The starting design was an antibody Fv that sat against a DUF5655 domain-containing protein from Streptomyces, mostly through its light chain. All structures here were generated by a model, and the effects on binding were predicted from those interfaces rather than measured.

Target: MPSAVTASQLSATGAAPACLRDLYGELDEALTAWGEVEVAPLLHYIAYRRMVNLASVIFRPKHEAILVYLKVDPDTVELDEGFSRDMRGIGHLGTGDLEVRIASAADLEKAGPLIRRAFEAA

Starting design: VH: QVELVQSGAEVKKPGESLKISCKGSGYTFDDSLVGWVRQAPGKGLEWMGIIDPGISYTRYSPSFQGQVTISADKSISTAYLQWSSLKASDTAMYYCARPQGEDFPGGEEYWGQGTLVTVSS VL: DIALTQPASVSGSPGQSITISCTGTSSYFSDDDPLSWYQQHPGKAPKLMIYEVDERASGVSNRFSGSKSGNTASLTISGLQAEDEADYYCSSLILIQEITVFGGGTKLTVL

This is the structural model for those sequences.
């Protein structure tokens, strides 16, 4: 578990199935693989930051998924129903515009190129 | 037993300051969020904001940003809602609330009894 | 900004079922954002009835159930009783914005 998880997110993480917690560990490694990233827990999401936010992470245990909001232009992505979604206009300043749903290791692998793009742009 | 106990009713004049309190007991105060909800007479519920006392982080409704201050004193397990200059339109019942335990994201299961604030000339 | 619209009032007779709707006003009303229902009797603090769309809070009768389809969430109360007469509010936590929104409330009258 990342040491920066908030009380609210810690409760959700603690209640999540073990596979979801393991999946978050792999996601965290992927988000921090290429350099220094500040991990900042907020009330309902975890921000991953370089010069700007590259990703925001939200646990949804009831839906057995992790939502990742990446700083990637949705117009440059072939959106895939059930996996990626355009979120422009929904988030607040600094959150990513592309929502990616991670429910499996396969989803995380599929997200890899997008995570790399978010990291390089940040 | 989880309990939220709020400070007593207040009668104030426009321009006066006010700080009302919400004391939590029966749980570890730092481990849970505290939210504030307004209800004007005869009107609906309005979310004002929330504080995470464990990390001293607050988030306000856009409608109330800059209008009130939410704070907490962990040493006495108490959250606060504060105005620097009251307006007549601040007349309302104010509730503090905290979420269910481990079911994230749960609803606000525990509510204070309310603090009636009346602001009139 | 997301807003939650509820009918101002609904009514039913003892023993009947009624449904109270809660509709998001923006094109976005995420299935991933939690939604709750509260009951409020006059002069009392709100009481949590349903959370996470369809989960009953502790001690809440199974006569209360929640659901959501598209942009509309619903609270259904079966076997109406006089004590069910109250105001009902839906509420959603918009996770990425870290804000909560309440619906305008619905007065339930039991005739």
């Amino acid at each position: 578990m990342p040491s920066a998880v908030t009380a609210s997110q810690l409760s959700a993480t603690g209640a999540a199935p073990a596979c979801l917690r393991d999946l978050y560990g792999e996601l965290d490694e992927a988000l921090t693989a290429w350099g220094e990233v500040e991990v900042a827990p907020l009330l309902h999401y975890i921000a991953y930051r370089r010069m700007v936010n590259l990703a925001s992470v939200i646990f949804r245990p009831k839906h057995e998924a992790i939502l990742v909001y990446l700083k990637v232009d949705p117009d440059t992505v072939e959106l895939d129903e059930g996996f990626s979604r355009d979120m422009r206009g929904i988030g607040h300043l600094g959150t990513g515009d592309l929502e990616v749903r991670i429910a499996s290791a396969a989803d995380l692998e599929k997200a890899g190129p997008l995570i790399r793009r978010a990291f390089e742009a940040a | 037993q989880v309990e939220l106990v709020q400070s007593g009713a207040e009668v104030k004049k426009p321009g006066e300051s006010l700080k009302i309190s919400c004391k939590g007991s029966g749980y570890t105060f730092d481990d849970s969020l505290v939210g504030w909800v307004r209800q004007a007479p005869g009107k609906g519920l309005e979310w004002m904001g929330i504080i995470d006392p464990g990390i001293s982080y607050t988030r306000y409704s856009p409608s109330f940003q800059g209008q009130v201050t939410i704070s907490a004193d962990k040493s006495i397990s108490t959250a606060y809602l504060q105005w620097s200059s009251l307006k007549a339109s601040d007349t309302a019942m104010y509730y503090c609330a905290r979420p269910q335990g481990e079911d994230f994201p749960g609803g606000e299961e525990y509510w204070g009894q309310g603090t009636l604030v009346t602001v009139s000339s | 900004d997301i807003a939650l619209t509820q009918p101002a009032s609904v009514s039913g007779s003892p023993g009947q079922s009624i449904t109270i709707s809660c509709t998001g006003t923006s094109s976005y009303f995420s299935d991933d954002d939690p939604l709750s229902w509260y009951q409020q009797h006059p002069g009392k603090a709100p009481k949590l009835m349903i959370y996470e769309v369809d989960e009953r809070a502790s001690g809440v009768s199974n006569r209360f159930s929640g659901s959501k389809s598209g942009n509309t969430a619903s609270l259904t109360i079966s076997g109406l009783q006089a004590e069910d007469e109250a105001d009902y509010y839906c509420s959603s936590l918009i996770l990425i914005q870290e804000i909560t929104v309440f619906g305008g409330g619905t007065k339930l009258t039991v005739l």

Numbering is sequential along each chain; binder residues are marked VH or VL, and the rest are the target's. CDR-L3 lay across L43, H44, Y45 and I58, CDR-L1 reached R60 and I90, and three CDR-L2 carboxylates paired with R60 and K62. VH leaned on L42 through H44.

## Mutant 1

VH took I to N at position 55 and E to L at position 102, and VL took L to V at position 95. The VH residues had only grazed the target, while VL L95 rested on H44 and I58. By the model, this mutant was far less likely to bind. It gave no reliable pose, so contacts could not explain why.

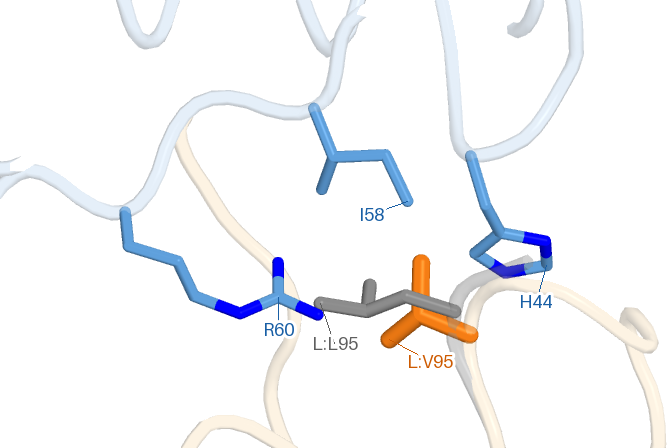
VL L to V at position 95 beside H44, I58 and R60, with the old side chain gray, the new orange and target residues blue. The close-ups each come from a single predicted structure, whose polar contacts are dashed; only those that persist from model to model count as bonds in the text.

## Mutant 2

Here VL had L to W at position 95, over H44 and I58, and VH had L to F at position 33 and P to G at position 105. VH L33 had brushed S8, L43 and H44; VH P105 had no steady partner. The swaps were predicted to impair binding severely. No convincing pose emerged, leaving crowding by tryptophan only a guess.

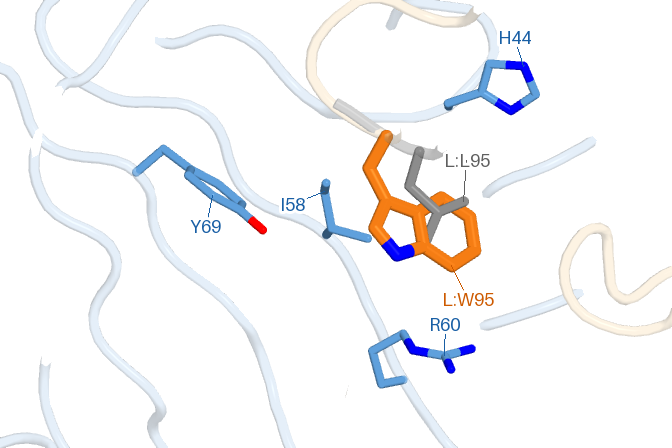
VL L to W at position 95, with H44, I58, R60 and Y69.

## Mutant 3

Both swaps were in VL: D to S at position 32 and L to G at position 95, again over H44 and I58. The aspartate had hydrogen-bonded to R60 and H63 and paired with R101, while lying near the like-charged E99. Binding became far less likely, by the model. The pose was uncertain, but trimming two contacting side chains plausibly removed too much surface.

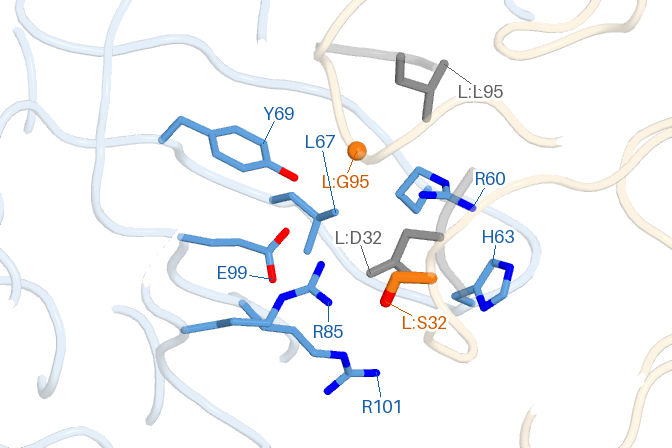
VL D to S at position 32 and L to G at position 95, with target residues including R60, H63 and R101.

## Mutant 4

VL received S to G at position 30, D to Y at position 32 and I to L at position 96. The serine had skimmed R85, the aspartate sat among R60, H63, E99 and R101, and the isoleucine touched Y45, I58, Y69 and T95. Together they were predicted to improve binding, and this became the template, the base for further swaps.

VL Y32 lost the R101 salt bridge but kept the backbone hydrogen bond to R60 and lay against R60, H63, L67 and E99. VL L96 retained only Y69, and VL D31 gained a salt bridge to R85. Replacing a carboxylate near E99 with a broad, neutral ring may have helped, though no swap was isolated.

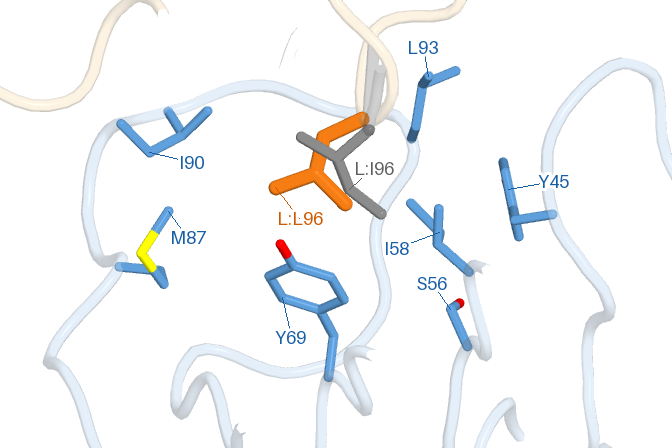
VL I to L at position 96, with target residues including Y45, I58 and Y69.

## Mutant 5

I to F at position 50 of VH, at the edge of L43, came with L to D at position 93 of VL, against H44. Predicted binding was essentially unchanged, and the template stayed. VH F50 still only brushed L43, and VL D93 let go of H44, suggesting that this contact was dispensable.

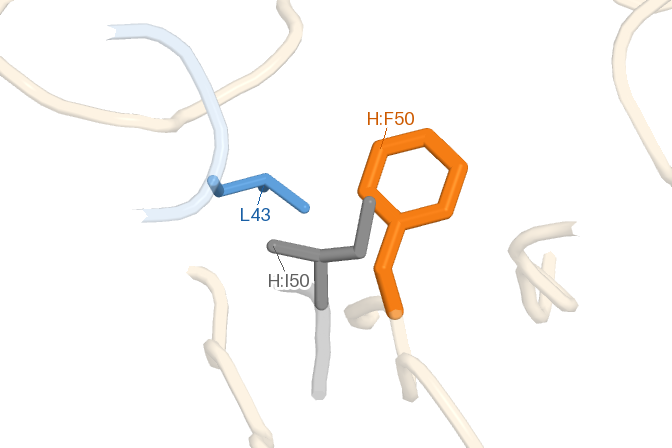
VH I to F at position 50, next to L43.

## Mutant 6

VH took Q to L at position 100 and E to V at position 102, neither then in steady contact. The mutant was more likely to bind, by the model, and both swaps entered the template. VH V102 settled on S11, VH L100 still had no partner, and VL Q97 reached target L93. A small nonpolar group may suit that helix better than a carboxylate, which is costly to strip of water.

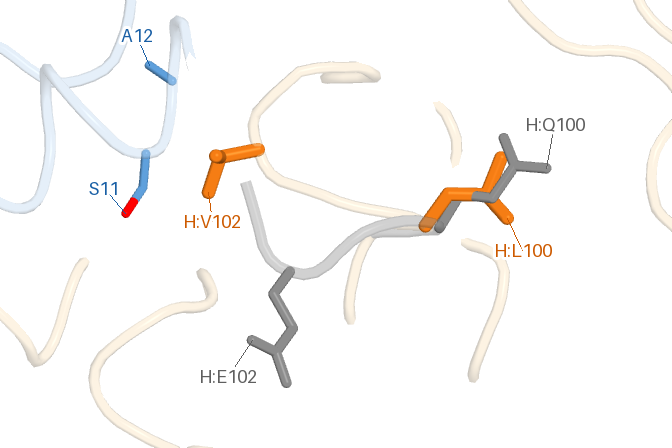
VH E to V at position 102 and Q to L at position 100 near S11 and A12, with the old binder overlaid on the new pose.

## Mutant 7

Y to L at position 57 of VH accompanied F to I at position 29 and L to S at position 96 of VL. VH Y57 had touched L43, VL L96 had touched I58 and Y69, and VL F29 nothing consistently. The model predicted badly impaired binding.

The pose moved. VL I29 found R85 and I90, but VL S96 held nothing, and VL Y32 lost R60, H63 and L67. Serine was probably too small and polar for the leucine's hydrophobic patch, although the other swaps may have contributed.

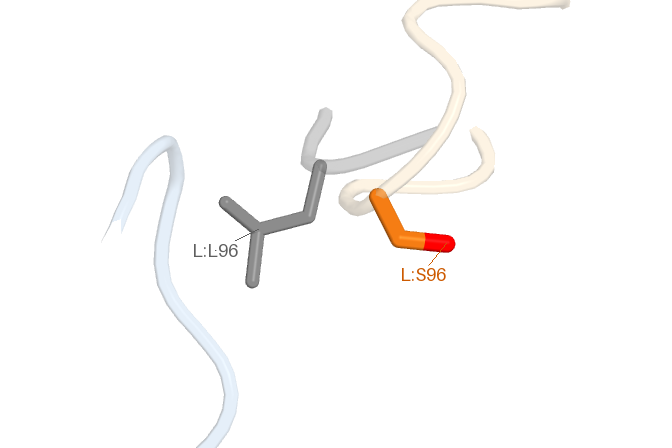
VL L to S at position 96, with the old binder overlaid on the new pose and no target residue near enough to draw.

## Mutant 8

In VL, D to P at position 31 replaced the salt-bridge partner of R85, and L to I at position 95 altered the residue over H44 and I58. This mutant was less likely to bind, by the model. VL I95 kept both contacts, whereas VL P31 could only lean on R85. The lost charge pair or proline's rigid backbone could be responsible, as could isoleucine's different branching.

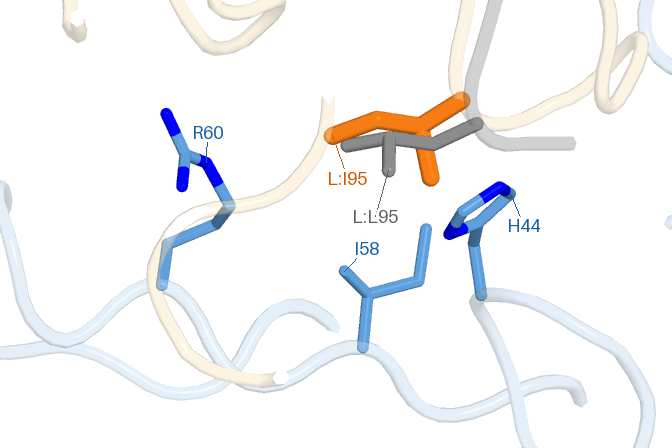
VL L to I at position 95, with H44, I58 and R60.

## Mutant 9

VH had I to V at position 55, beside T6. VL had E to Q at position 52, which had paired with R60 and touched K62, and Q to W at position 97, against target L93. These were predicted to impair binding greatly.

In a displaced pose, VH V55 lost T6, VL Q52 scarcely reached R60 or K62, and VL W97 stayed on target L93. Neutralizing an acid facing two basic residues was one likely cost.

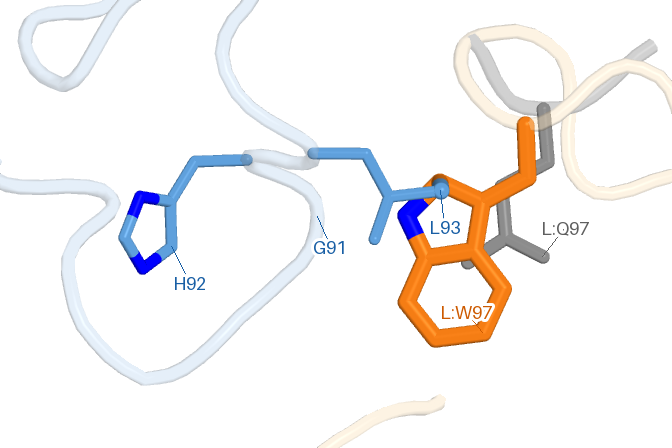
VL Q to W at position 97, with target G91, H92 and L93.

## Mutant 10

VL carried L to I at position 95 again, now with E to D at position 98. The glutamate had stretched along L42 through Y45, hydrogen-bonding to the backbone of L43 and H44. The model judged binding far less likely. VL I95 preserved the leucine's contacts with H44 and I58, but VL D98 merely touched L43. One methylene shorter, aspartate apparently could not reach the backbone.

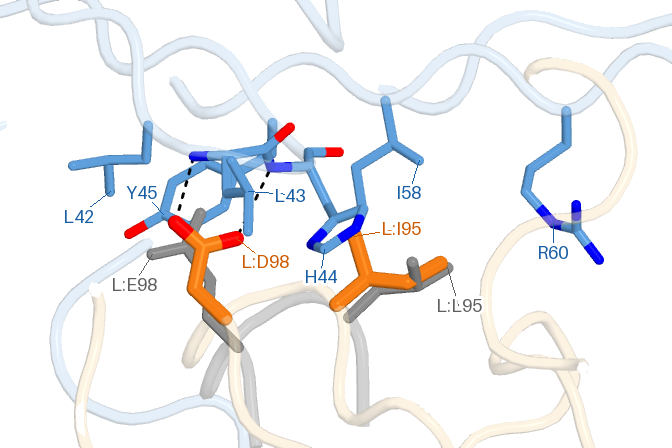
VL E to D at position 98 and L to I at position 95, with L42 through Y45, I58 and R60.

## Mutant 11

D to E at position 103 of VH joined Y to Q at position 32 and Q to F at position 97 of VL. VH D103 had grazed S11, A12 and A15, VL Y32 had covered H63, L67 and E99, and VL Q97 had met target L93. Binding was predicted to be heavily impaired.

VH E103 reached A15, but VL F97 made only glancing contact. VL Q32 kept L67 and the backbone bond to R60 while losing H63 and E99, so the ring's surface was probably missed.

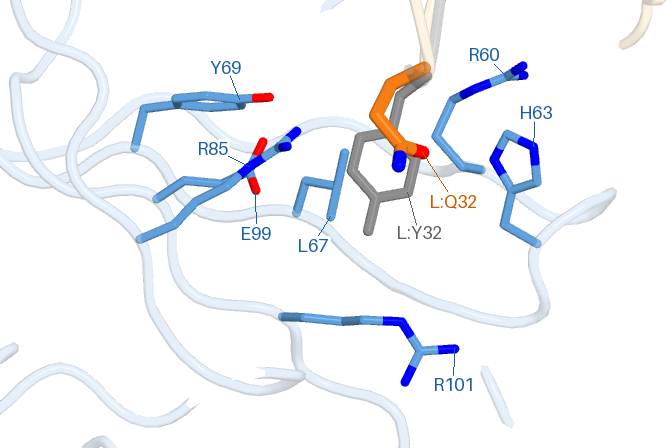
VL Y to Q at position 32, with target residues including R60, H63, L67 and E99.

## Mutant 12

VH took G to E at position 54 and T to A at position 58, both without steady contacts, and VL took E to D at position 55, a partner of K62. The trio was predicted to improve binding and was carried into the template. VL D55 kept the salt bridge, the VH residues remained uninvolved, and VL S27 gained a backbone-to-backbone hydrogen bond with G91. Contacts at the swapped positions did not explain the gain.

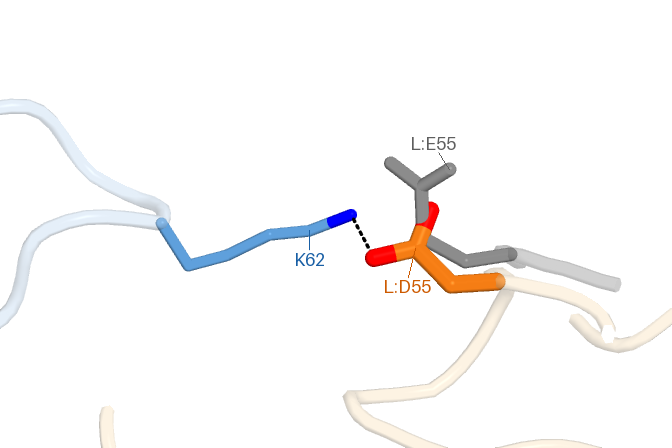
VL E to D at position 55, facing K62.

## Mutant 13

The swaps were D to S at position 52 and P to E at position 99 in VH, and G to D at position 30 in VL. Only VH D52 had even brushed the target, at L43. By the model, binding was about as likely as before, so the template stood.

VH E99 hydrogen-bonded to H44. VL D30 took over R85 from VL D31 but sat near target E99, and the G91 hydrogen bond disappeared. Gains and losses may have cancelled.

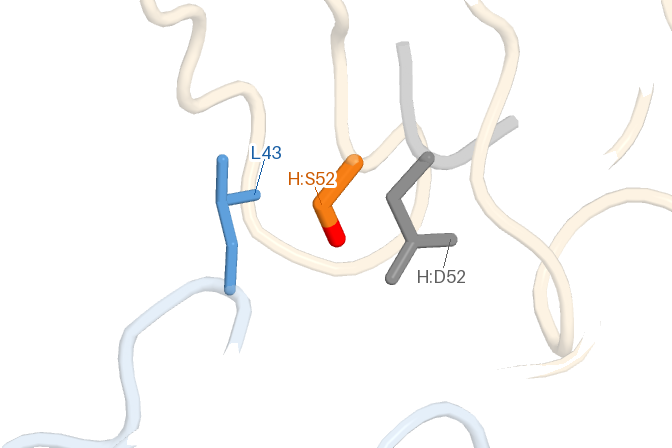
VH D to S at position 52, near L43.

## Mutant 14

VH had Y to L at position 57, on L43. VL had Y to F at position 32, over H63, L67 and E99, and L to V at position 93, on H44. Predicted binding hardly moved, and the template was retained. Those contacts all survived, and VH L57 added L42. The ring at VL position 32 therefore seemed to matter more than its hydroxyl.

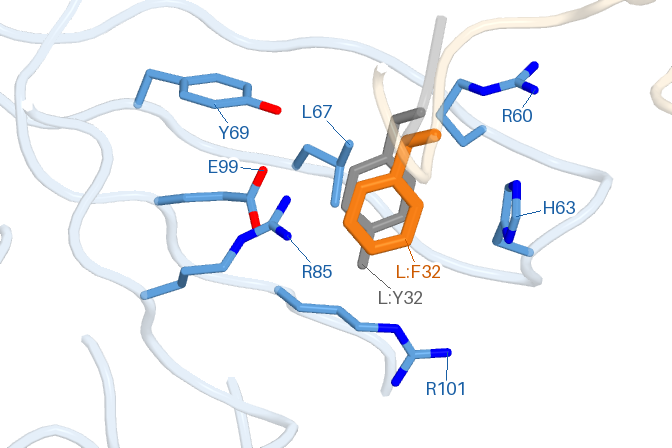
VL Y to F at position 32, with target residues including R60, H63, L67 and E99.

## Mutant 15

VH received R to L at position 59 and D to V at position 103, which had skimmed L43 and A12 respectively. VL received E to M at position 98, the backbone partner of L43 and H44. The result was far less likely to bind, by the model.

The Fv shifted, with VH L59 on L43 and VH V103 on R60. VL M98 touched H44, Y45 and I58 but lacked the backbone hydrogen bonds, which the added hydrophobic contact apparently could not replace.

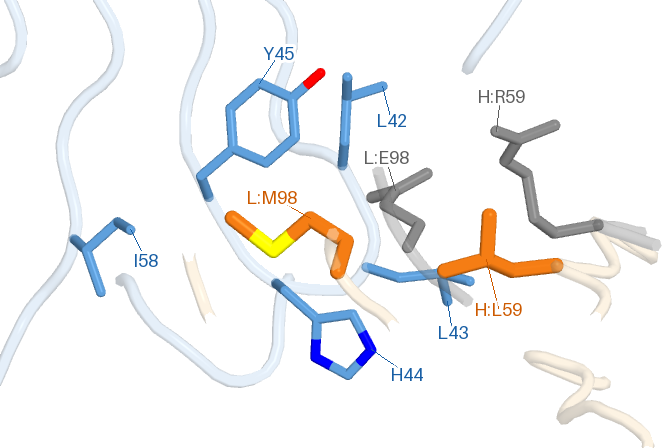
VL E to M at position 98 and VH R to L at position 59, with L42 through Y45 and I58.

## The final design and what the predictions favored

The best design was mutant 12, which also carried the swaps of mutants 4 and 6. By the model, it was far more likely to bind than the start, and its interface was confidently predicted.

Final design: VH: QVELVQSGAEVKKPGESLKISCKGSGYTFDDSLVGWVRQAPGKGLEWMGIIDPEISYARYSPSFQGQVTISADKSISTAYLQWSSLKASDTAMYYCARPLGVDFPGGEEYWGQGTLVTVSS VL: DIALTQPASVSGSPGQSITISCTGTSSYFGDYDPLSWYQQHPGKAPKLMIYEVDDRASGVSNRFSGSKSGNTASLTISGLQAEDEADYYCSSLILLQEITVFGGGTKLTVL

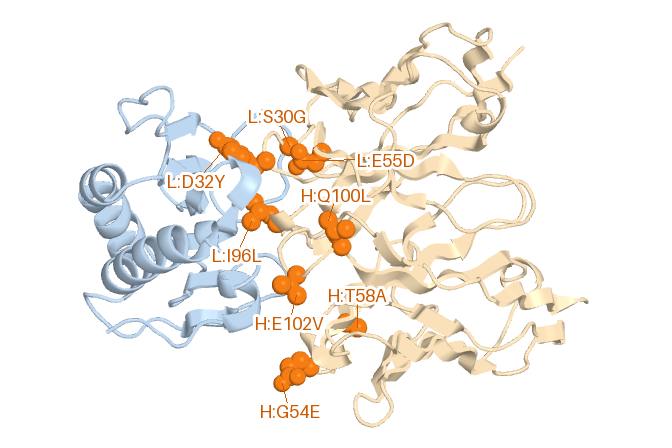
The final complex, with the target pale blue, the binder pale orange and side chains that differ from the start as orange spheres.

The predictions favored an interface carried by VL, though grouped swaps make each preference an inference. They pointed to glutamate at VL 98 to reach the L43 and H44 backbone, leucine at VL 95 over H44 and I58, and an aliphatic residue at VL 96 against Y69. They also favored an aromatic ring at VL 32, and acids at VL 31, 52, 54 and 55 facing R85, R60 and K62. VH added nonpolar contacts, with tyrosine or leucine at 57 on L43 and valine at 102 by S11 and A12.

The swaps to avoid, on these predictions, were those that shortened or neutralized VL E98, reshaped VL L95, put smaller polar residues at VL 32 or 96, placed aromatics at VL 97, or left R60 or R85 without an acidic partner.